Biochemist: An arginine on a strand near the N-terminus stands out at this site, beside an exposed proline and leucine. The target is an archaeal CoA-binding protein, and the binder is a 70-residue minibinder.

Target sequence: MRIAIIGASKNREKFSNKAVRAYKENHHVVFPVNPNEREIEGLACYNSVFEIPLDIDAASIYLPPALGIKVADDIIKKKIKKVYLNPGSESDEIIRKLKKKRIQVLQECSIKAIGIDPEKYK

Starting binder: DEELSDEELARRLRPILRSVAASGNLEEMVNVFREFAEKTGRDAEEMARRFRHFIQPRFSLREILRELRQ

Co-folded model of the target and the binder:
């Protein structure tokens, strides 16, 4: 699966960094998205999900709701059909906006969604 | 899209190949070459040979070429 990790971090203590490592190690193609970084965990980091020059199967959001709603437009433009809203990123507004465009919204930890325990990653 | 210079193609494809190699997903590596070849009007096998140094540390060029020929 091709997955964008939106709000990815260089900080290995953050779940958004653990998500990059977990998906990569489980044979998924990972695209970190963070406009403040060039590279995360050896992978090129993109300014926005829209700038990734491939079709993307899913996005995992690690942003507070105020920032997440801005990214929802990019997800819609990219025609991503599946979005993980990790704990702390949820809001009624982003959920309604995505569901209106027939995007599957999963309100859960995206690391646990692939059967991985986040505490496995330091 | 279809009018990328060789330099621009390399700039776009290189970080993608690093991500796919990091995944260990052979099928995705083959799909990336097919997708870019189709979008740019280029030969997928020539692209795989040109970028072989990103393929070979993780995948055999031979197995990529075999899959592209199917």

How does the binder sit?

Structural biologist: Every structure and outcome here is a computed prediction, not an assay result. Its first two helices cover the target's Val29, Pro53 and Leu54, and its Glu28 and Glu35 form salt bridges with that arginine, Arg2. Each step makes swaps in the parent sequence, the best binder so far.

Biochemist: The first step is Ser23 to Glu with Glu28 to Arg. What do the originals touch?

Structural biologist: Ser23 lies against the target's His27, His28 and Val29, with a backbone hydrogen bond to His27. Glu28 meets Arg2 and Val29. The variant underperforms in silico by a wide margin and has no reliable docked position. Crowding at 23 or repulsion between the arginines could be responsible.

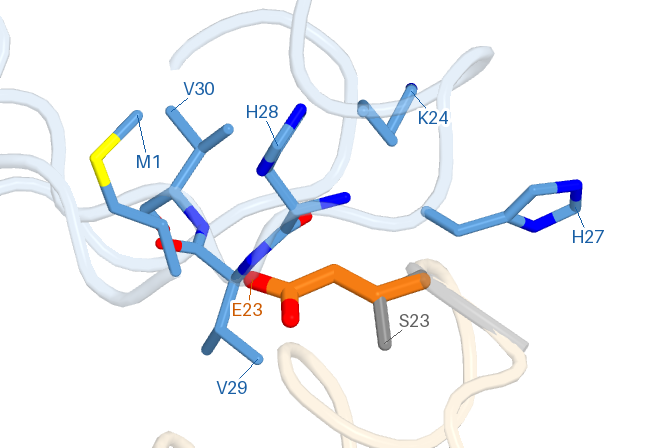
Ser23 to Glu, overlaid on the earlier pose near His27, His28 and Val29, with the old side chain gray, the new one orange and target residues blue. Only one of the repeated predictions is pictured each time, with dashes for its possible hydrogen bonds; the description keeps to bonds found in a majority of the models.

Biochemist: What about Arg14 to Leu?

Structural biologist: Arg14, in the first helix, has no lasting target contact. The swap outperforms the parent sequence in silico and is kept. Leucine makes no contact either, but the binder's Pro15 now meets the target's Ala44, and Ser19 reaches Val30 and Phe31, while Ala22 leaves Lys24. The helix may settle differently, an indirect effect.

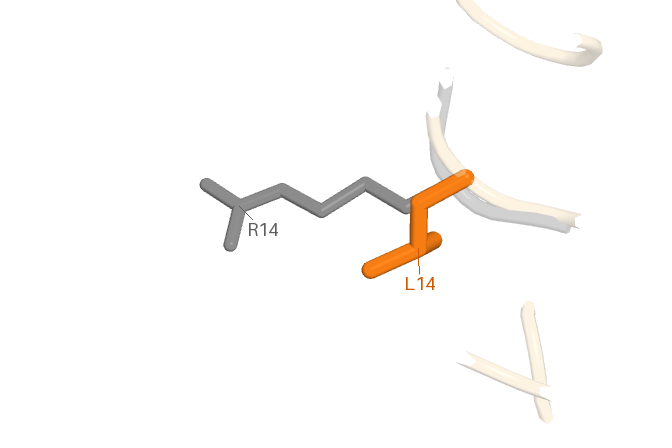
Arg14 to Leu, with no target residue close enough to draw.

Biochemist: And Arg12 to Leu with Ile16 to Val?

Structural biologist: Arg12 grazes the target's Pro53, and Ile16 rests on Pro53 and Leu54. In silico this pair outperforms the parent sequence, so both carry forward. The new residues make the same contacts, which leaves the gain unexplained and neither swap with the credit.

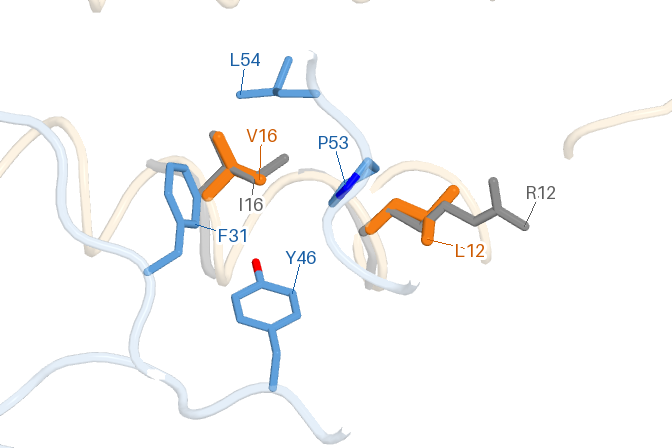
Ile16 to Val and Arg12 to Leu, near the target's Phe31, Pro53 and Leu54.

Biochemist: What happens with Arg18 to Trp?

Structural biologist: Arg18 forms a salt bridge with the target's Glu39 and a hydrogen bond to the Gly42 backbone. The variant underperforms in silico. Tryptophan only brushes Gly42, Leu43 and Ala44, probably a poor trade for those polar links to the loop.

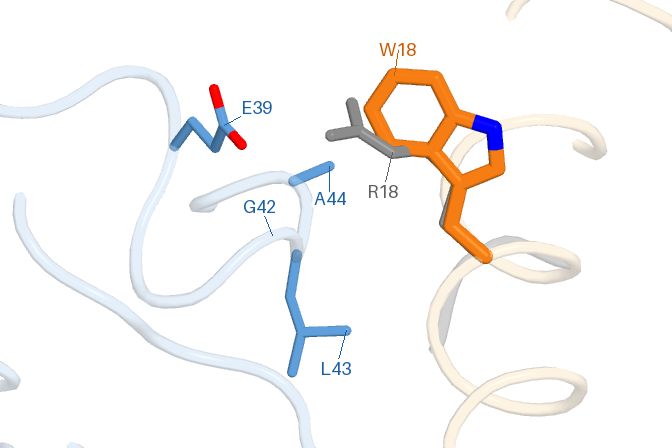
Arg18 to Trp, beside the target's Glu39, Gly42, Leu43 and Ala44.

Biochemist: How does Val32 to Thr fare?

Structural biologist: Val32, in the second helix, lightly touches the target's Arg2 and Leu54. The result is about level in silico, so valine stays. Threonine sits more firmly on Leu54, and the binder's Glu35 gains a hydrogen bond to the target's Asp55 backbone. That brings two negative charges close, however, and Pro15 loses Ala44, so the effects may cancel.

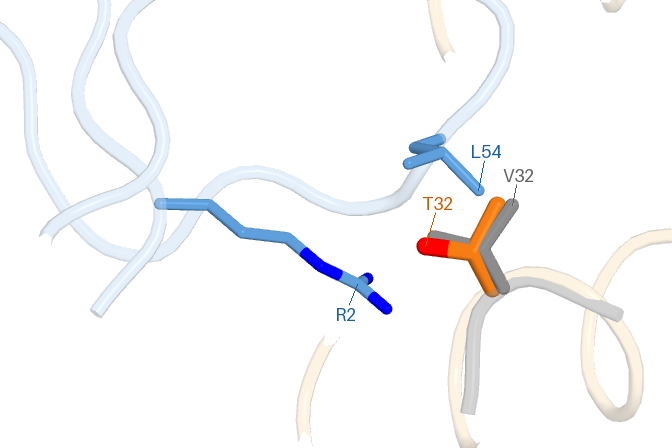
Val32 to Thr, near the target's Arg2 and Leu54.

Biochemist: Next comes Val16 to Trp with Glu28 to Phe.

Structural biologist: Val16 covers the target's Pro53 and Leu54, while Glu28 pairs with Arg2 and touches Val29. This design underperforms severely in silico, with no dependable binding arrangement. Tryptophan may be too bulky and phenylalanine cannot form the salt bridge, but their effects cannot be separated.

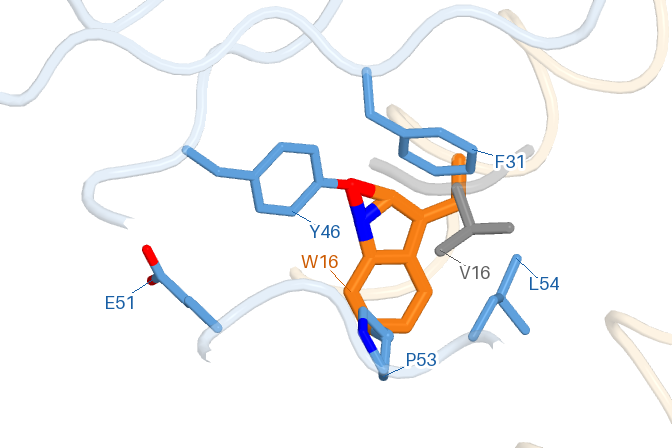
Val16 to Trp, near the target's Phe31, Tyr46, Pro53 and Leu54.

Biochemist: And Arg18 to Lys with Glu28 to Met?

Structural biologist: The originals form salt bridges with the target's Glu39 and Arg2, respectively. In silico, the pair heavily underperforms the parent sequence. Lysine merely skims Gly42 and Leu43, and methionine lies against the target's Met1 and Val29. Losing both bridges is the likely cost, and a positive charge alone evidently does not preserve the link to Glu39.

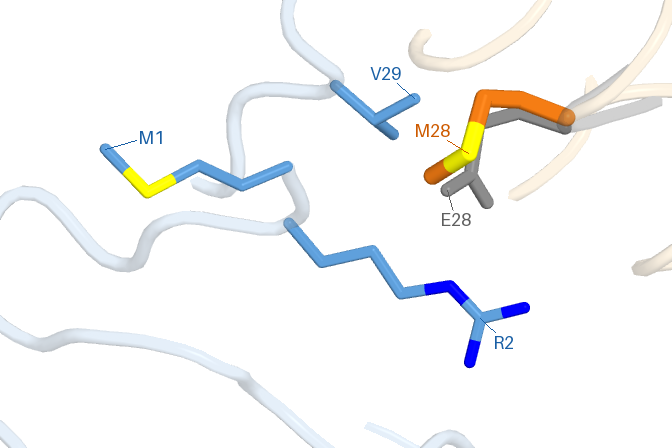
Glu28 to Met, beside the target's Met1, Arg2 and Val29.

Biochemist: What of Arg18 to Thr with Glu35 to Pro?

Structural biologist: Arg18 holds the target's Glu39 and Gly42, and Glu35 meets Arg2 and Leu54. The variant greatly underperforms in silico, and its placement is uncertain. Threonine is probably too short to reach Glu39, and proline, lacking a backbone amide hydrogen, may disrupt the second helix.

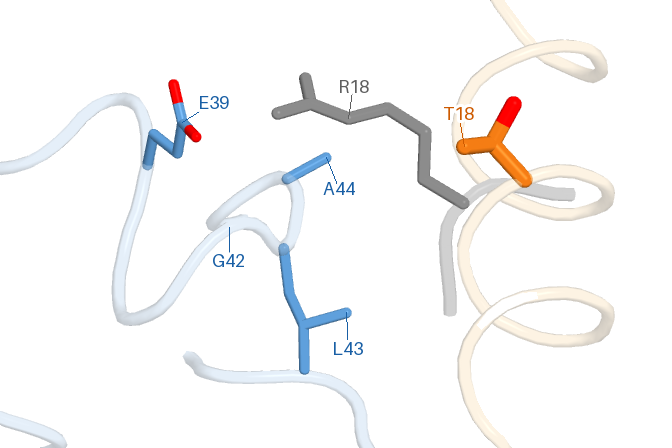
Arg18 to Thr, near the target's Glu39, Gly42, Leu43 and Ala44.

Biochemist: How about Leu12 to Tyr with Phe36 to Gln?

Structural biologist: Leu12 just reaches the target's Pro53, whereas Phe36 presses against Pro53 and Leu54. Together the swaps underperform in silico. Tyrosine makes fuller contact with Pro53, but glutamine hardly meets either residue, and Pro15 loses Ala44. Removing the ring from this hydrophobic patch is a plausible cause, though not an isolated one.

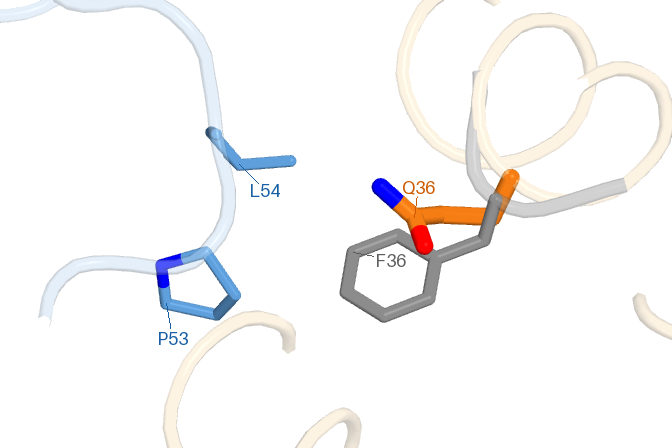
Phe36 to Gln, beside the target's Pro53 and Leu54.

Biochemist: And Val20 to Ala with Glu35 to Leu?

Structural biologist: Val20 rests on the target's Val29, and Glu35 contacts Arg2 and Leu54. There is little difference in silico, and neither swap is kept. Alanine nearly loses Val29, while leucine retains Leu54 without the salt bridge. The binder's Ser23 and Asn25 add contacts with His28 and His27, which may compensate, or that bridge may be dispensable.

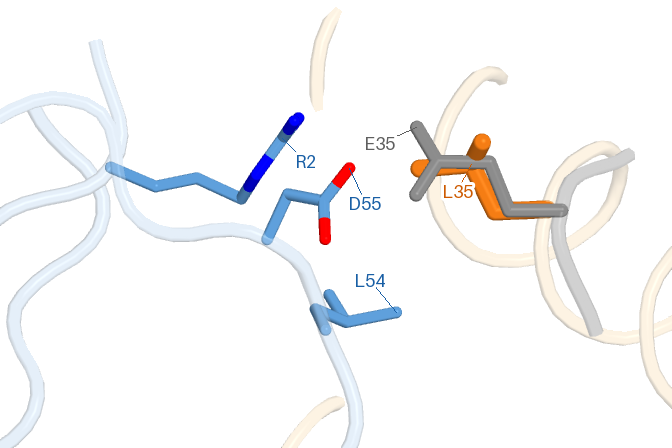
Glu35 to Leu, near the target's Arg2, Leu54 and Asp55.

Biochemist: What if Leu12 goes back to Arg, with Ser19 to Asn?

Structural biologist: Leu12 grazes the target's Pro53. Ser19 hydrogen-bonds to the Val30 backbone and touches Phe31. The design roughly ties in silico, leaving the parent sequence unchanged. Arginine also grazes Pro53. Asparagine bonds to the backbones of both Val30 and Ala44 and lies against Leu43 and Ala44. Among other shifts, Pro15 loses Ala44, perhaps offsetting the extra bond.

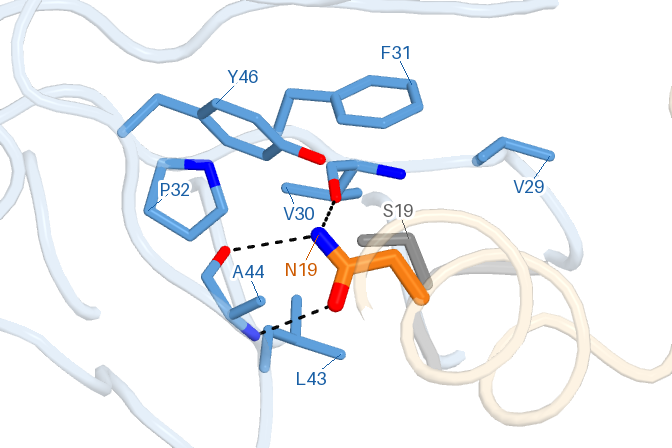
Ser19 to Asn, among the target's Val30, Phe31, Leu43 and Ala44.

Biochemist: And Ser19 to Val?

Structural biologist: That removes the hydroxyl from a residue bonded to the target's Val30 backbone. It underperforms sharply in silico, and no convincing complex emerges. Valine's branched, nonpolar side chain would probably cover that backbone without satisfying it.

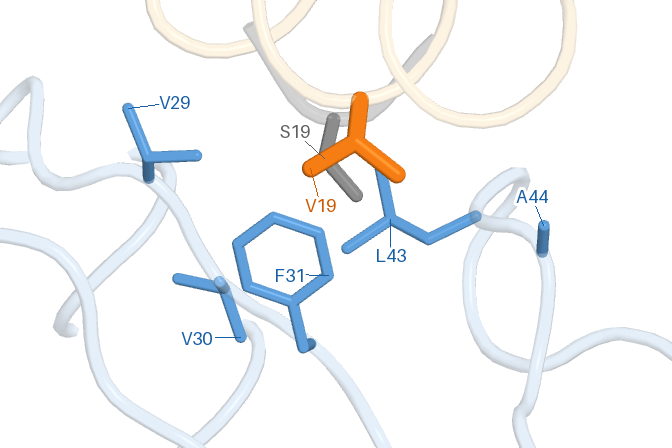
Ser19 to Val, near the target's Val29, Val30 and Phe31.

Biochemist: Then there is Pro15 to Trp with Val20 to Met.

Structural biologist: Pro15 sits against the target's Ala44, and Val20 against Val29. By a large margin the pair underperforms in silico, without a trustworthy pose. Both replacements are bigger, so either might push the first helix away from the target.

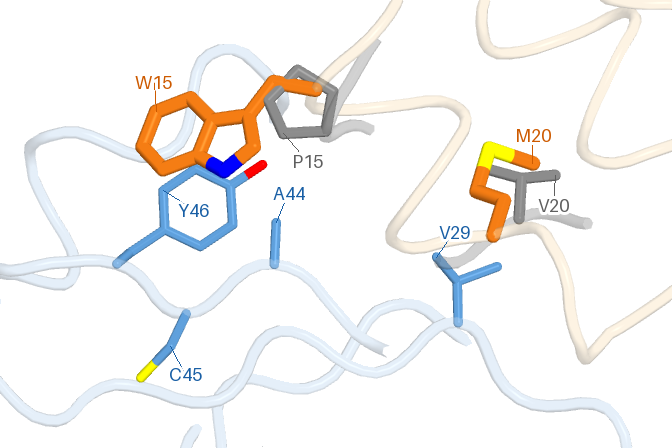
Pro15 to Trp and Val20 to Met, near the target's Val29, Ala44 and Tyr46.

Biochemist: What about Ser19 to Asn with Arg66 to Glu?

Structural biologist: Ser19 meets the target's Val30 and Phe31, while Arg66, in the fourth helix, has no regular partner there. In silico the variant about matches the parent sequence and is not adopted. Asparagine again bonds to Val30 and Ala44, and Glu66 stays clear of the target. The binder's Arg18 and Val32 sit closer to Glu39 and Leu54, but Pro15 loses Ala44, possibly another even trade.

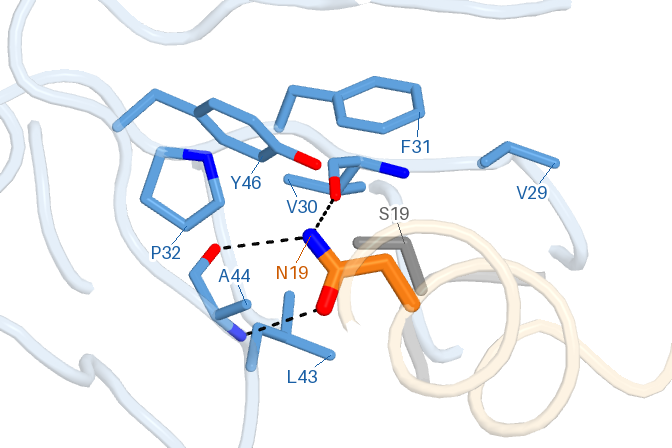
Ser19 to Asn, beside the target's Val30, Leu43 and Ala44.

Biochemist: How does Glu35 to Asp do?

Structural biologist: Glu35 pairs with the target's Arg2 and leans on Leu54. Performance in silico is essentially unchanged, so glutamate remains. The shorter aspartate keeps the salt bridge and gives up Leu54, the reverse of leucine. Neither contact seems essential by itself.

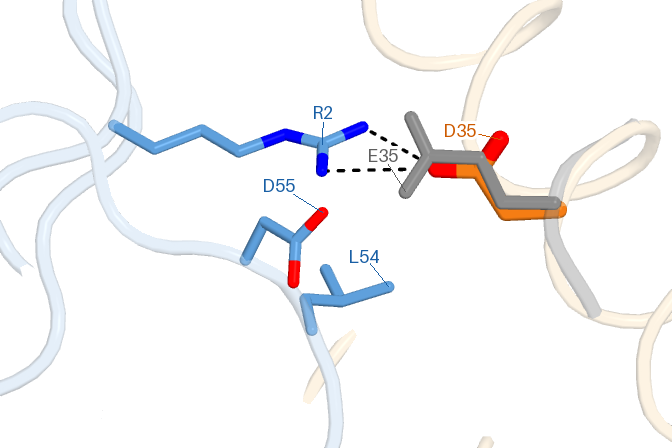
Glu35 to Asp, near the target's Arg2, Leu54 and Asp55.

Biochemist: And Ser19 to Phe?

Structural biologist: Serine's partners are still the target's Val30 backbone and Phe31. The swap drastically underperforms in silico, with no well-defined docking. Like valine, phenylalanine offers no side-chain hydrogen bond, and its ring probably crowds the site too.

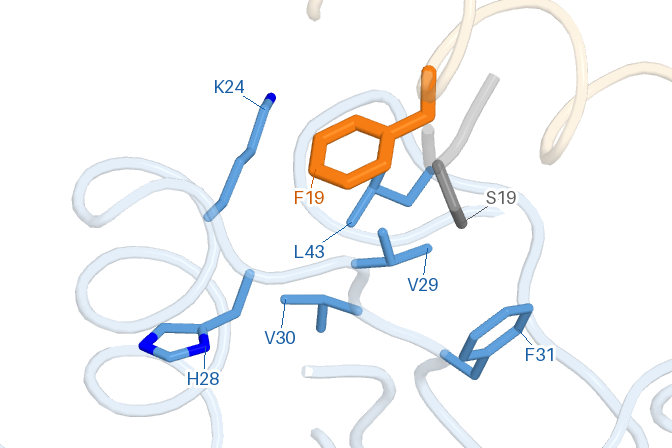
Ser19 to Phe, near the target's Val29, Val30, Phe31 and Leu43.

Biochemist: What does Ser19 to Asn do with Val32 to Thr?

Structural biologist: Ser19 contacts the target's Val30 and Phe31, and Val32 skims Arg2 and Leu54. This combination outperforms in silico and becomes the parent sequence. Asparagine links the Val30 and Ala44 backbones, threonine rests on Leu54, and Glu35 bonds to the Asp55 backbone despite their like charges. Pro15 again loses Ala44. Earlier variants carrying just one of these swaps only tied, so paying that shared cost once for both gains may explain the result.

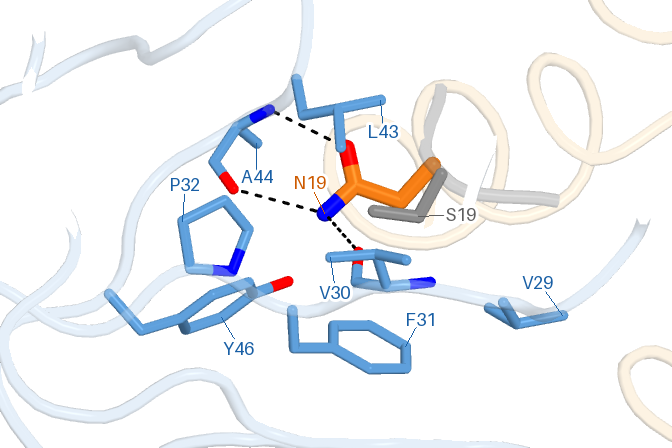
Ser19 to Asn, with the target's Val30, Phe31, Leu43 and Ala44.

Biochemist: And Leu9 to Ile?

Structural biologist: Leu9, in the first helix, has no persistent target contact. The two designs are about even in silico, so leucine stays. Isoleucine makes no contact either, as might be expected of a conservative swap outside the interface.

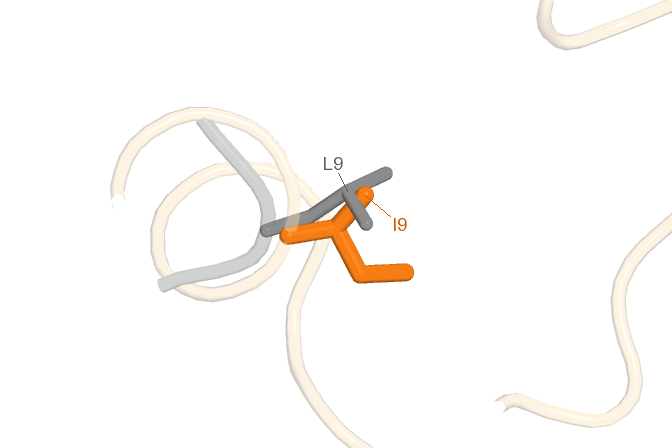
Leu9 to Ile, with no target residue near enough to show.

Biochemist: Which design is best overall?

Structural biologist: The one carrying Arg12 to Leu, Arg14 to Leu, Ile16 to Val, Ser19 to Asn and Val32 to Thr. It far outperforms the starting binder in silico, with a confidently predicted interface.

Final binder: DEELSDEELARLLLPVLRNVAASGNLEEMVNTFREFAEKTGRDAEEMARRFRHFIQPRFSLREILRELRQ

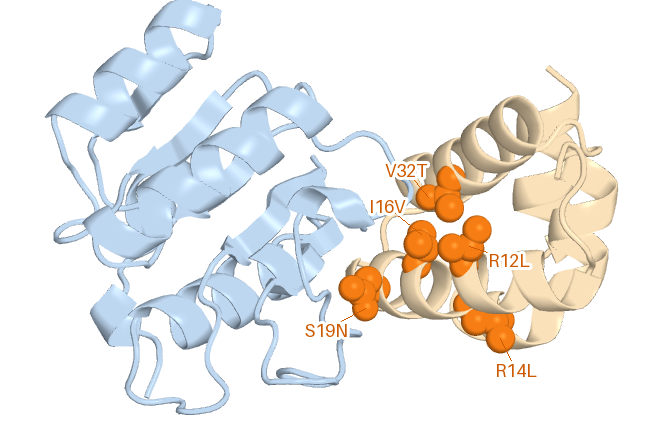
The final complex, with the target pale blue, the binder pale orange and side chains that differ from the start as orange spheres.

Biochemist: So what does this target want from a binder?

Structural biologist: The predictions favor a hydrophobic center with polar anchors around it. The binder's Val16 and Phe36 cover the target's Pro53 and Leu54, while Val20 and a small Ser23 meet Val29. Position 19 wants a compact hydrogen-bonding side chain facing the Val30 backbone, preferably asparagine combined with Thr32. Arginine at 18 suits the target's Glu39, and glutamate at 28 suits Arg2, although 28 never changes alone. Leucine at 14 helps without touching the target, and position 35 tolerates aspartate or, alongside Ala20, leucine.

The clearest things to avoid are valine or phenylalanine at 19 and the loss of Arg18. On the weaker evidence of paired swaps, the predictions also disfavor bulky residues at 15, 16, 20 and 23, losing the acid at 28, proline at 35 and a polar replacement for Phe36.